# Swapping side chains on a minibinder for a Bacillales HTH protein

The target is an HTH domain-containing protein from Bacillales.

Target sequence: MTDSSKFPVNRRRFTALEIRQLEASPNVLHMSEKAITYSPEFKVKALKGYQQGKPPQHIFIEAGFQLSIICNRKPNECLKRWRERTSRGTPR

Starting binder: QNISEKELNEKIIEVLRIFLRLDGGNHDAYLKKLSSEELRKFFSTLAEVYEKNSGLEEIKDPKKRKKYKKRLDKGIKLKKEVEKLLQ

Structure prediction before any mutation:
């Protein structure tokens, strides 16, 4: 028997209030119900803080994000993705 | 309770270390540079998120999920001990 009986983890949809709160952030370029598009300026700042040893969660908390809204794993996922793009020679 | 500020900070760092390492990070050098005020602020915010967070449900590999839960439970237990010291 395979693990097919497991349900996929449902992706959390942002409520209208959450979207308004996130769109007010200078670090958010665009919102949809399922995704945050972060500003390029925030990504650069986050990468610099990470290089200095700052935890991804701390970077996002200091930037004003509520991890209860965006999920506590999101900062690490973002930094991993942004670091991989930079290490492949993307300008930064 | 007669715990020094230094001893309290070390306990807070231990809790933060457990939660931060759930994603594999090692941030001890940075945490040791933070002031007591910065540590308490980060602790209160991060600890609440992990206690209320359902990130466990996002882990599909049963082995990884079990390991995550074990460390999460340890972190929550130590967080509660620290909170008693802060009263």
């Amino acid at each position: 028997m395979t693990d097919s009986s497991k349900f996929p983890v449902n992706r959390r949809r942002f409520t209208a209030l959450e979207i308004r709160q996130l769109e007010a952030s200078p670090n958010v370029l665009h919102m949809s119900e399922k995704a945050i598009t972060y500003s390029p300026e925030f990504k650069v700042k986050a990468l610099k803080g990470y290089q200095q040893g700052k935890p991804p969660q701390h970077i996002f908390i200091e930037a004003g994000f509520q991890l209860s809204i965006i999920c506590n794993r999101k900062p690490n996922e973002c930094l991993k993705r942004w670091r991989e793009r930079t290490s492949r020679g993307t300008p930064r | 309770q007669n715990i020094s500020e230094k001893e309290l900070n070390e306990k807070i760092i231990e809790v933060l270390r457990i939660f931060l390492r759930l994603d594999g990070g090692n941030h001890d050098a940075y945490l040791k540079k933070l002031s007591s005020e910065e540590l308490r602020k980060f602790f209160s915010t991060l600890a609440e998120v992990y206690e209320k967070n359902s990130g466990l449900e996002e882990i599909k590999d049963p082995k990884k999920r079990k390991k995550y839960k074990k460390r999460l439970d340890k972190g929550i237990k130590l967080k509660k001990e620290v909170e008693k010291l802060l009263q």

Every structure and outcome here comes from computer prediction, with nothing measured in the lab.

## 1. E58D

Honestly, the E58D mutant looks like a wash in the prediction. In a binder loop, E58 rests against the target's V9, while the shorter aspartate forms a salt bridge with the target's R73. The new charge pair may simply offset the lost contact. The starting design remains the incumbent, our best so far.

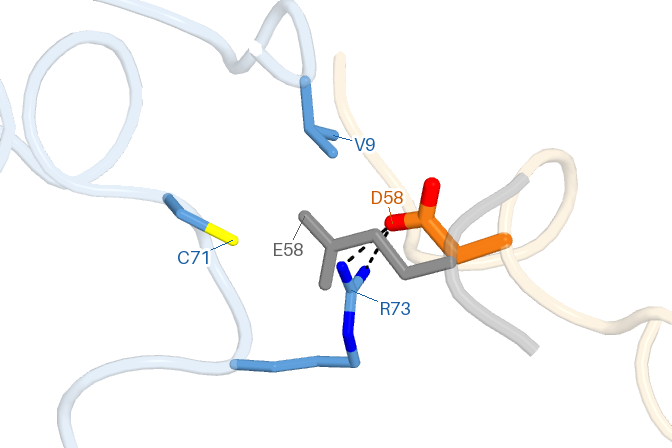
E58D near the target's V9, C71 and R73, with the old side chain in gray, the new one in orange and target residues in blue. Each close-up shows one of several predicted models, with close polar atoms joined by dashes; the description keeps to bonds found in a majority of the models.

## 2. Y30G, V49F, K60L

Y30G, V49F and K60L on the target: probable impairment. Y30, in the binder's second helix, lies across the target's G53, K54, P55 and H58, whereas glycine only grazes G53. The binder's neighboring H27 also loses its hydrogen bond to the G53 backbone.

F49 adds a contact with the target's S68, and L60 reaches its P8, but the variant still falls short. Losing the tyrosine ring is a plausible cause, though three simultaneous swaps cannot establish that.

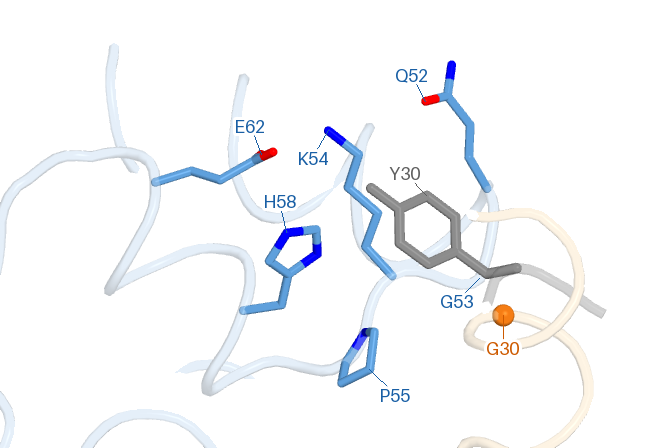
Y30G beside the target's G53, K54, P55 and H58.

## 3. Y30K, E57L, R65A

In the Y30K, E57L, R65A variant, predicted recognition of the target is far poorer. No reliable bound arrangement emerges. The binder's E57 and R65 have no lasting target contacts in the incumbent, so suspicion falls on Y30K, which trades a broad ring for a flexible, positive chain near the target's K54. The other swaps could still affect the binder's fold.

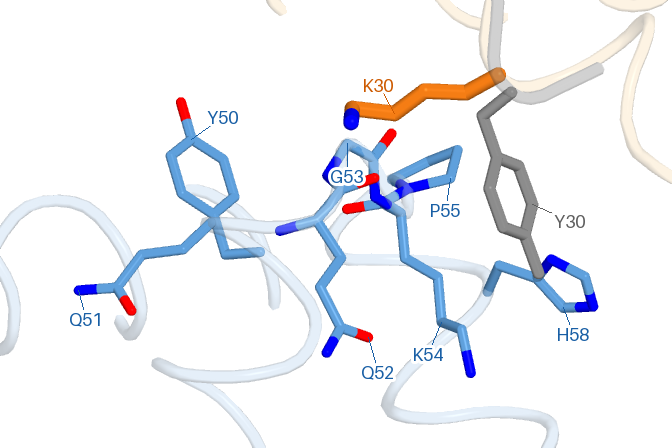
Y30K near the target's G53, K54, P55 and H58, with the variant overlaid on the earlier design's pose.

## 4. L46T

Next comes L46T. Predicted verdict: loss. L46, in the binder's third helix, sits against the target's Q57. Threonine loses that contact and only brushes the target's I61. It is shorter, more polar and less comfortable in a helix, so the position probably benefits from leucine's nonpolar reach.

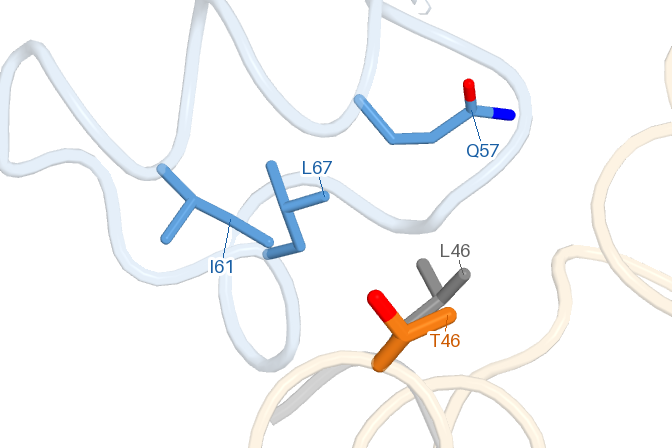
L46T with the target's Q57, I61 and L67.

## 5. K52N

Honestly, the K52N mutant looks like a draw in the model. Position 52 is also in the binder's third helix, but neither lysine nor asparagine keeps a contact with the target. This charge appears dispensable, and the incumbent stays.

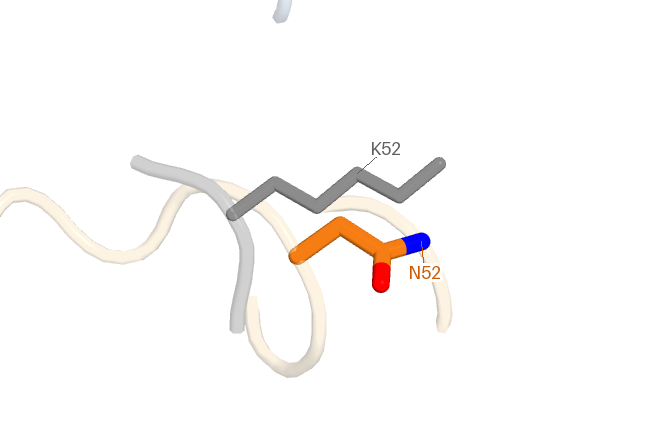
K52N, with no target residue near enough to show.

## 6. P62I

P62I on the target: probable wash. Replacing proline frees up the backbone in the binder's fourth helix, but neither residue engages the target, and any local change seems to matter little. The incumbent keeps P62.

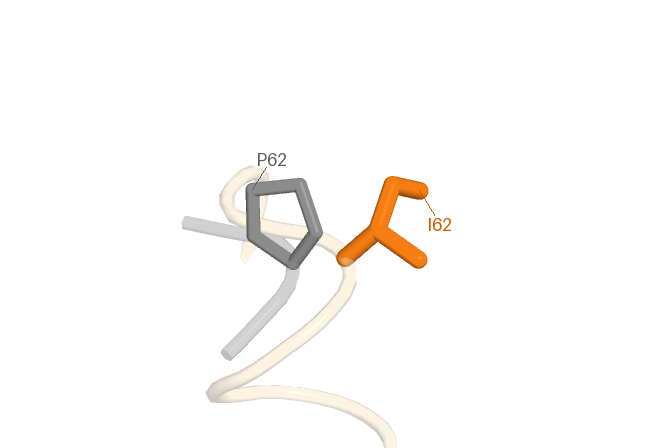
P62I, with the old binder overlaid on the new pose and no target residue near enough to show.

## 7. F42A, T45I, E57R

In the F42A, T45I, E57R variant, modelled recognition is much weaker. The complex cannot be placed with confidence. In the incumbent's third helix, F42 touches the target's P55, H58 and I61, and T45 also leans on I61. Alanine would leave most of the ring's space empty, making F42A a likely culprit, although its effect cannot be separated from the other two.

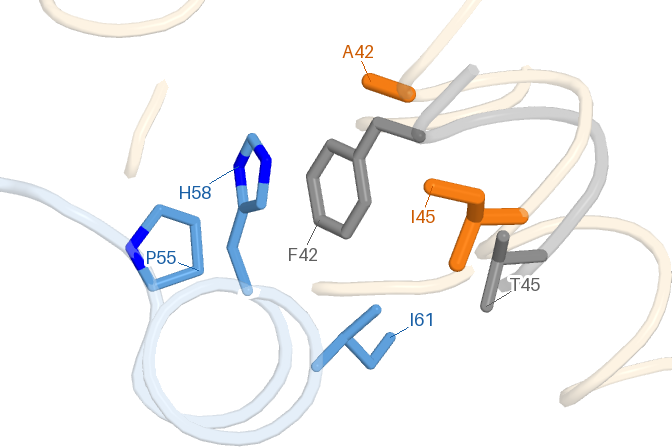
F42A and T45I facing the target's P55, H58 and I61.

## 8. E57M

Now for E57M. Predicted verdict: neutral. The binder's loop residue E57 has no regular partner on the target, and methionine just skims the target's N10. Such a glancing touch apparently adds little, so the swap is not kept.

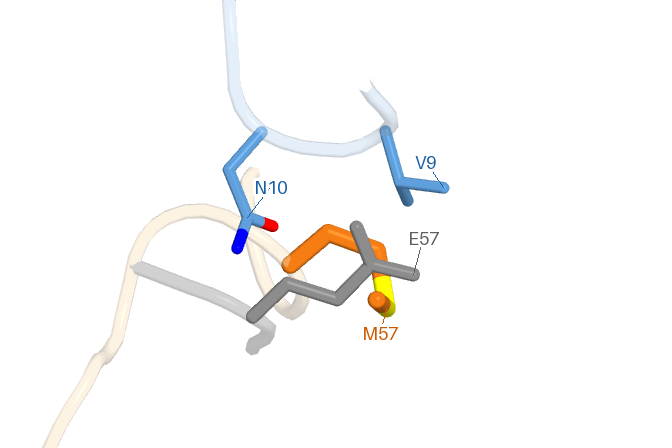
E57M near the target's V9 and N10.

## 9. G55E

Honestly, the G55E mutant looks about even with the incumbent in the prediction. The binder's loop glycine hardly meets the target's N72 and R73. Glutamate rests against C71, N72 and R73 and hydrogen-bonds to the backbone of the latter two. These contacts do not explain the flat result, though burying a charge or giving up glycine's flexibility could offset them. G55 stays.

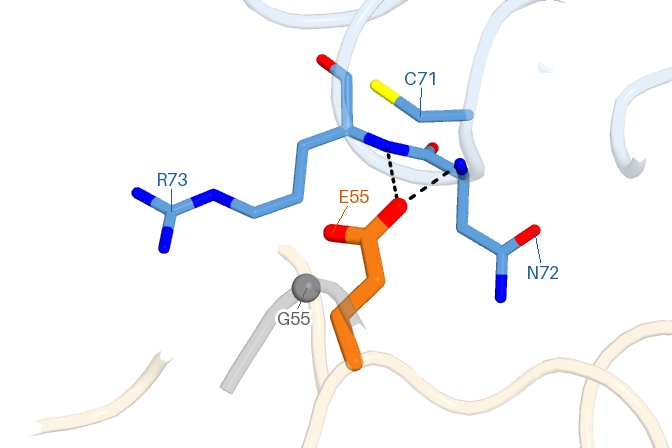
G55E alongside the target's C71, N72 and R73.

## 10. D23E, N53D, I76L

D23E, N53D and I76L on the target: probable improvement. D23, in the binder's first helix, only grazes the target's Q57, R73 and N76. Glutamate, one carbon longer, settles against all three and forms a salt bridge with R73, while its backbone hydrogen-bonds to N76.

The binder's D53 lightly touches the target's S68 and N72, where N53 grazed only N72, and binder position 76 stays clear of the interface. The extra reach at 23 is the most visible explanation, but it is not tested alone. All three swaps enter the new incumbent.

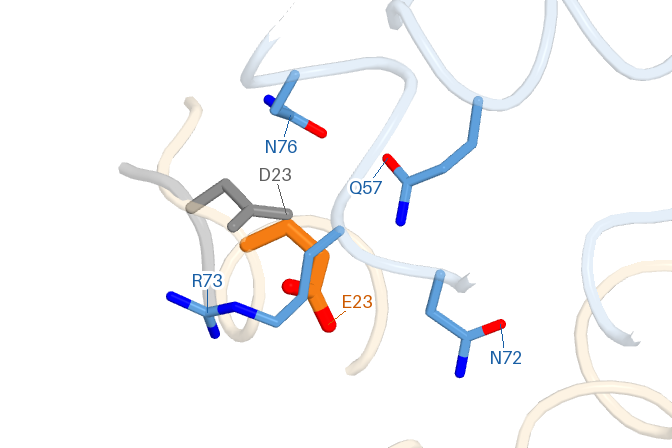
D23E with the target's Q57, N72, R73 and N76.

## 11. E23K, Y30G, K60M

In the E23K, Y30G, K60M variant, predicted recognition drops sharply. The model finds no convincing way to seat the binder. E23K would put a positive charge beside the target's R73, replacing a salt bridge with likely repulsion, and Y30G removes the ring covering the target's G53 to P55. Either could be costly. The binder's K60 has no stable target contact to lose.

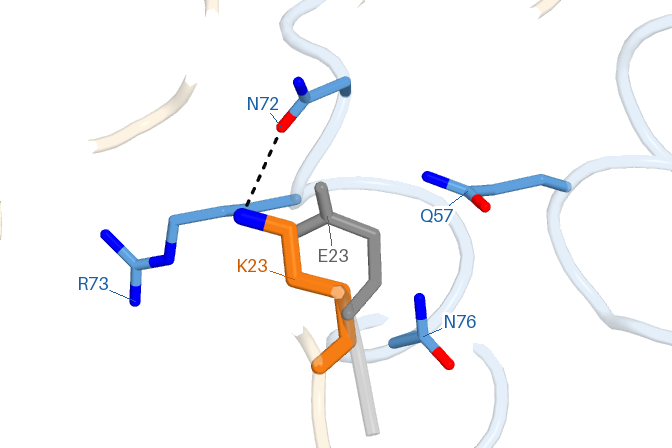
E23K with the target's Q57, N72, R73 and N76.

## 12. L34N, F42L, E58I

Next are L34N, F42L and E58I. Predicted verdict: heavy loss. There is no trustworthy pose to inspect. In the incumbent, the binder's L34 and E58 touch the target only lightly, while F42 fits against its P55, H58 and I61. Leucine keeps the nonpolar character at 42 but lacks the flat ring, so shape may matter there. The two loop swaps could share the blame.

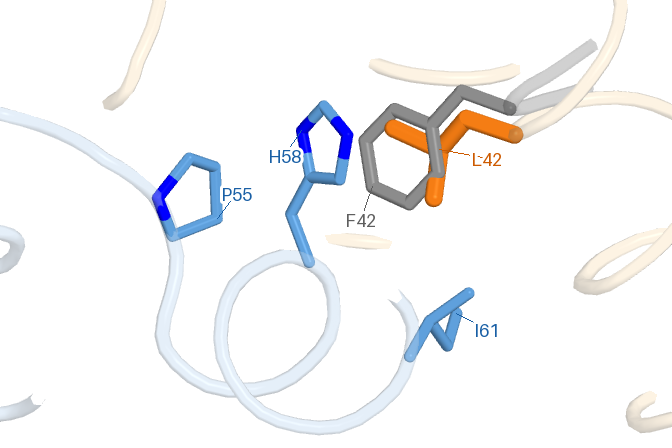
F42L facing the target's P55, H58 and I61.

## 13. L34M

Honestly, the L34M mutant looks like an improvement in the prediction. From the loop after the binder's second helix, the incumbent's leucine scarcely reaches the target's H58. Methionine makes firmer contact, probably because its longer, unbranched chain can adjust to the histidine ring. M34 joins the incumbent.

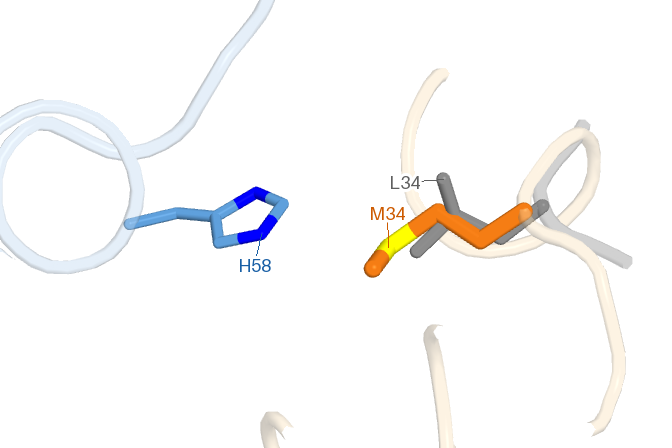
L34M next to the target's H58.

## 14. Y30E, M34L, S54D

Y30E, M34L and S54D on the target: probable severe impairment. The binder's E30 still touches the target's G53 and K54 but loses P55. L34 does contact the target's H58 here, although it undoes the previous gain's swap. In the binder's loop, D54 trades serine's backbone hydrogen bond to the target's N72 for a salt bridge with R73, and D53 pairs with that arginine too.

The new salt bridges do not rescue the variant. Lost ring packing and a disturbed loop may both contribute, and the incumbent stands.

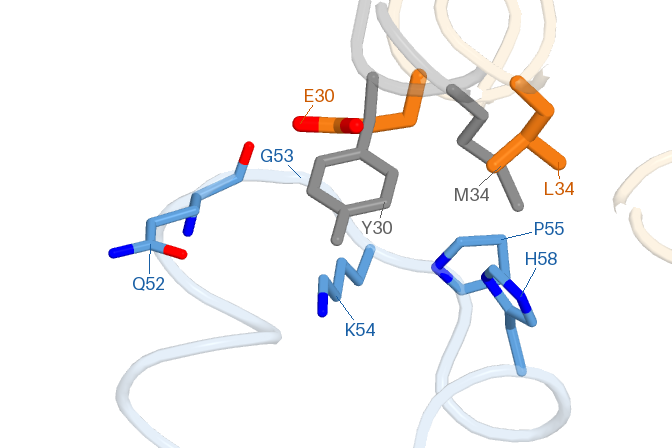
Y30E and M34L near the target's G53, K54, P55 and H58.

## 15. L20N

In the L20N variant, predicted recognition is intact. L20, in the binder's first helix, lies against the target's P55 and Q57, which asparagine only brushes. Meanwhile the binder's H27 picks up the target's K54 and P56, and F42 picks up Q57, so these neighbors may be compensating. With no clear gain, the incumbent keeps leucine.

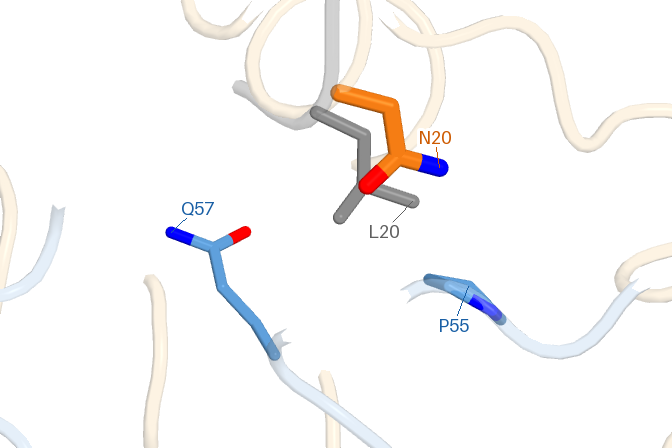
L20N beside the target's P55 and Q57.

## 16. Y30Q

Now for Y30Q. Predicted verdict: loss. Glutamine holds on to the target's G53 and K54 but lets go of P55. Elsewhere in the binder, L20 loses the target's Q57 and Y50 gains a hydrogen bond to its N72.

This swap isolates position 30, and it agrees with the combinations carrying glycine, lysine or glutamate there. Tyrosine's broad, rigid face probably suits this stretch of target backbone and proline better than any of them.

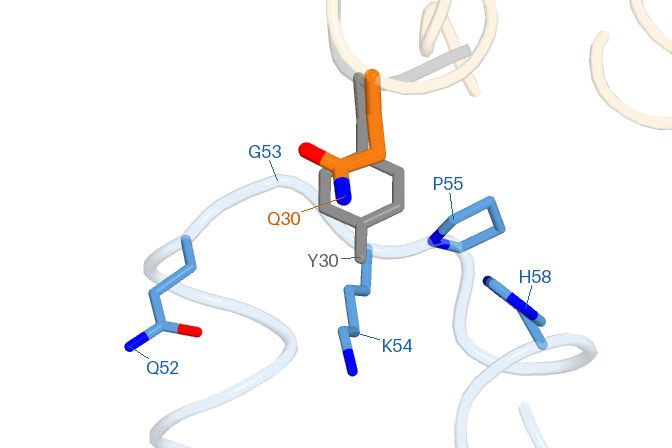
Y30Q against the target's G53, K54, P55 and H58.

## 17. L20E, G24R, F42L

Honestly, the L20E, G24R, F42L mutant looks like a big step backward in the model. No dependable complex comes out. In the binder, L20E brings a charge next to the target's P55, G24R adds bulk where glycine grazes the target's N76, and F42L again removes the ring beside the target's P55, H58 and I61. Each variant lacking F42 has fared very badly, but always with other swaps on board.

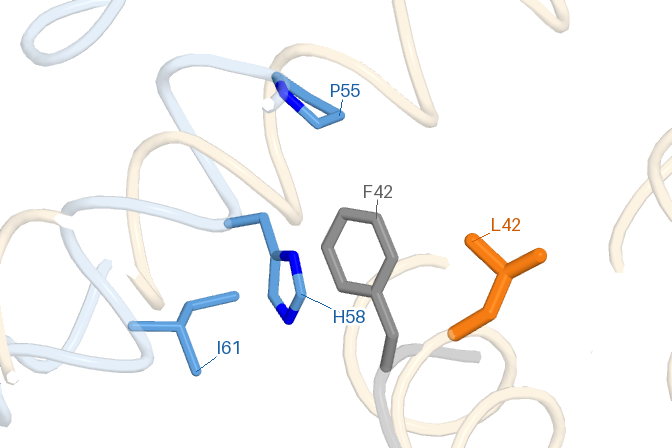
F42L near the target's P55, H58 and I61, with the variant overlaid on the earlier design's pose.

## 18. S54A

S54A on the target: probable improvement. The binder's S54 hydrogen-bonds to the target's N72 through its backbone, so that bond does not need the hydroxyl. Alanine keeps it and adds another backbone bond to R73.

Around it, the binder's G55 gains a backbone bond to R73, and E23 and Y68 each gain a bond to N72, although V49 slips off N72. The small methyl group seems to let the loop settle more favorably against the target. A54 goes into the incumbent.

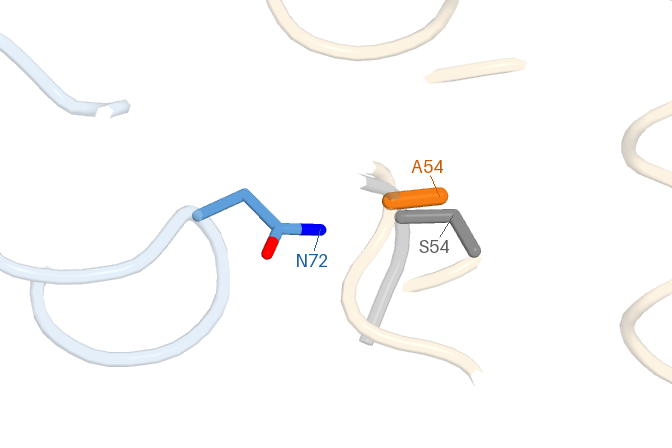
S54A beside the target's N72.

## 19. E23L, L46T, A54Q

In the E23L, L46T, A54Q variant, predicted recognition is far poorer. The binder's L23 still touches the target's R73 but loses N76 and the hydrogen bond to N72. T46 only grazes the target's Q57 and I61. Q54 meets the target's V9, and the backbone bonds from binder positions 54 and 55 disappear.

A few new contacts, including a bond from the binder's D53 to N72, do not make up the difference. L46T is already unfavorable alone, and dismantling the bonds around N72 and R73 probably deepens the loss.

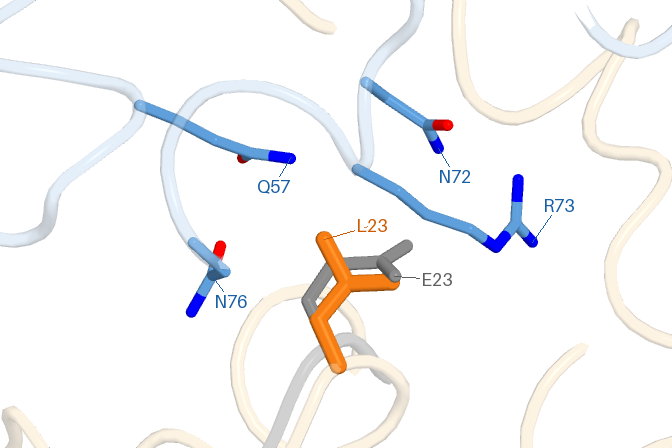
E23L with the target's Q57, N72, R73 and N76.

## What this target wants

The best design is the incumbent from variant 18, carrying D23E, L34M, N53D, S54A and I76L. It is predicted to bind far better than the starting design, with a confidently modelled interface.

Final binder: QNISEKELNEKIIEVLRIFLRLEGGNHDAYLKKMSSEELRKFFSTLAEVYEKDAGLEEIKDPKKRKKYKKRLDKGLKLKKEVEKLLQ

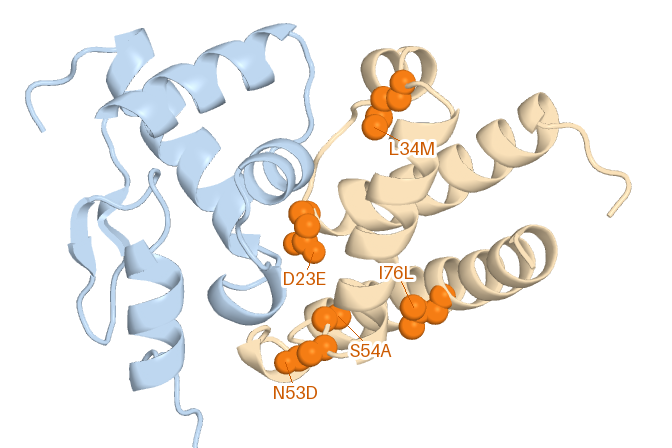
The final complex, with the target in pale blue, the binder in pale orange and side chains that differ from the start as orange spheres.

The predictions favor a binder that covers two patches. The first runs from the target's G53 to I61 and mainly takes large, nonpolar or aromatic side chains. On the binder, that means tyrosine at 30 over G53 and K54, methionine at 34 against H58, phenylalanine at 42 across P55, H58 and I61, and leucine at 46 against Q57. Single swaps support the choices at 30, 34 and 46, while the case for F42 rests on combinations. The binder's H27 and Y50 add hydrogen bonds to the G53 backbone and Q57, respectively, though neither was varied.

The second patch centers on the target's N72 and R73, where the predictions favor well-placed hydrogen bonds. Alanine at binder position 54 and glycine at 55 present their backbones, supported by E23 and Y68. The binder's E58 forms salt bridges with the target's R12 and R73. Glutamate looks preferable at 23, although it was only tested alongside other swaps.

The predictions argue against removing the rings at binder positions 30 and 42 or shrinking L46 to threonine, and more tentatively against lysine or leucine at 23 and larger polar residues at 54. Binder positions 20, 52, 57 and 62 each tolerate a single swap without benefit. Extra contacts alone are a poor guide, since both a new salt bridge to R73 and new hydrogen bonds beside it can leave predicted binding about where it was.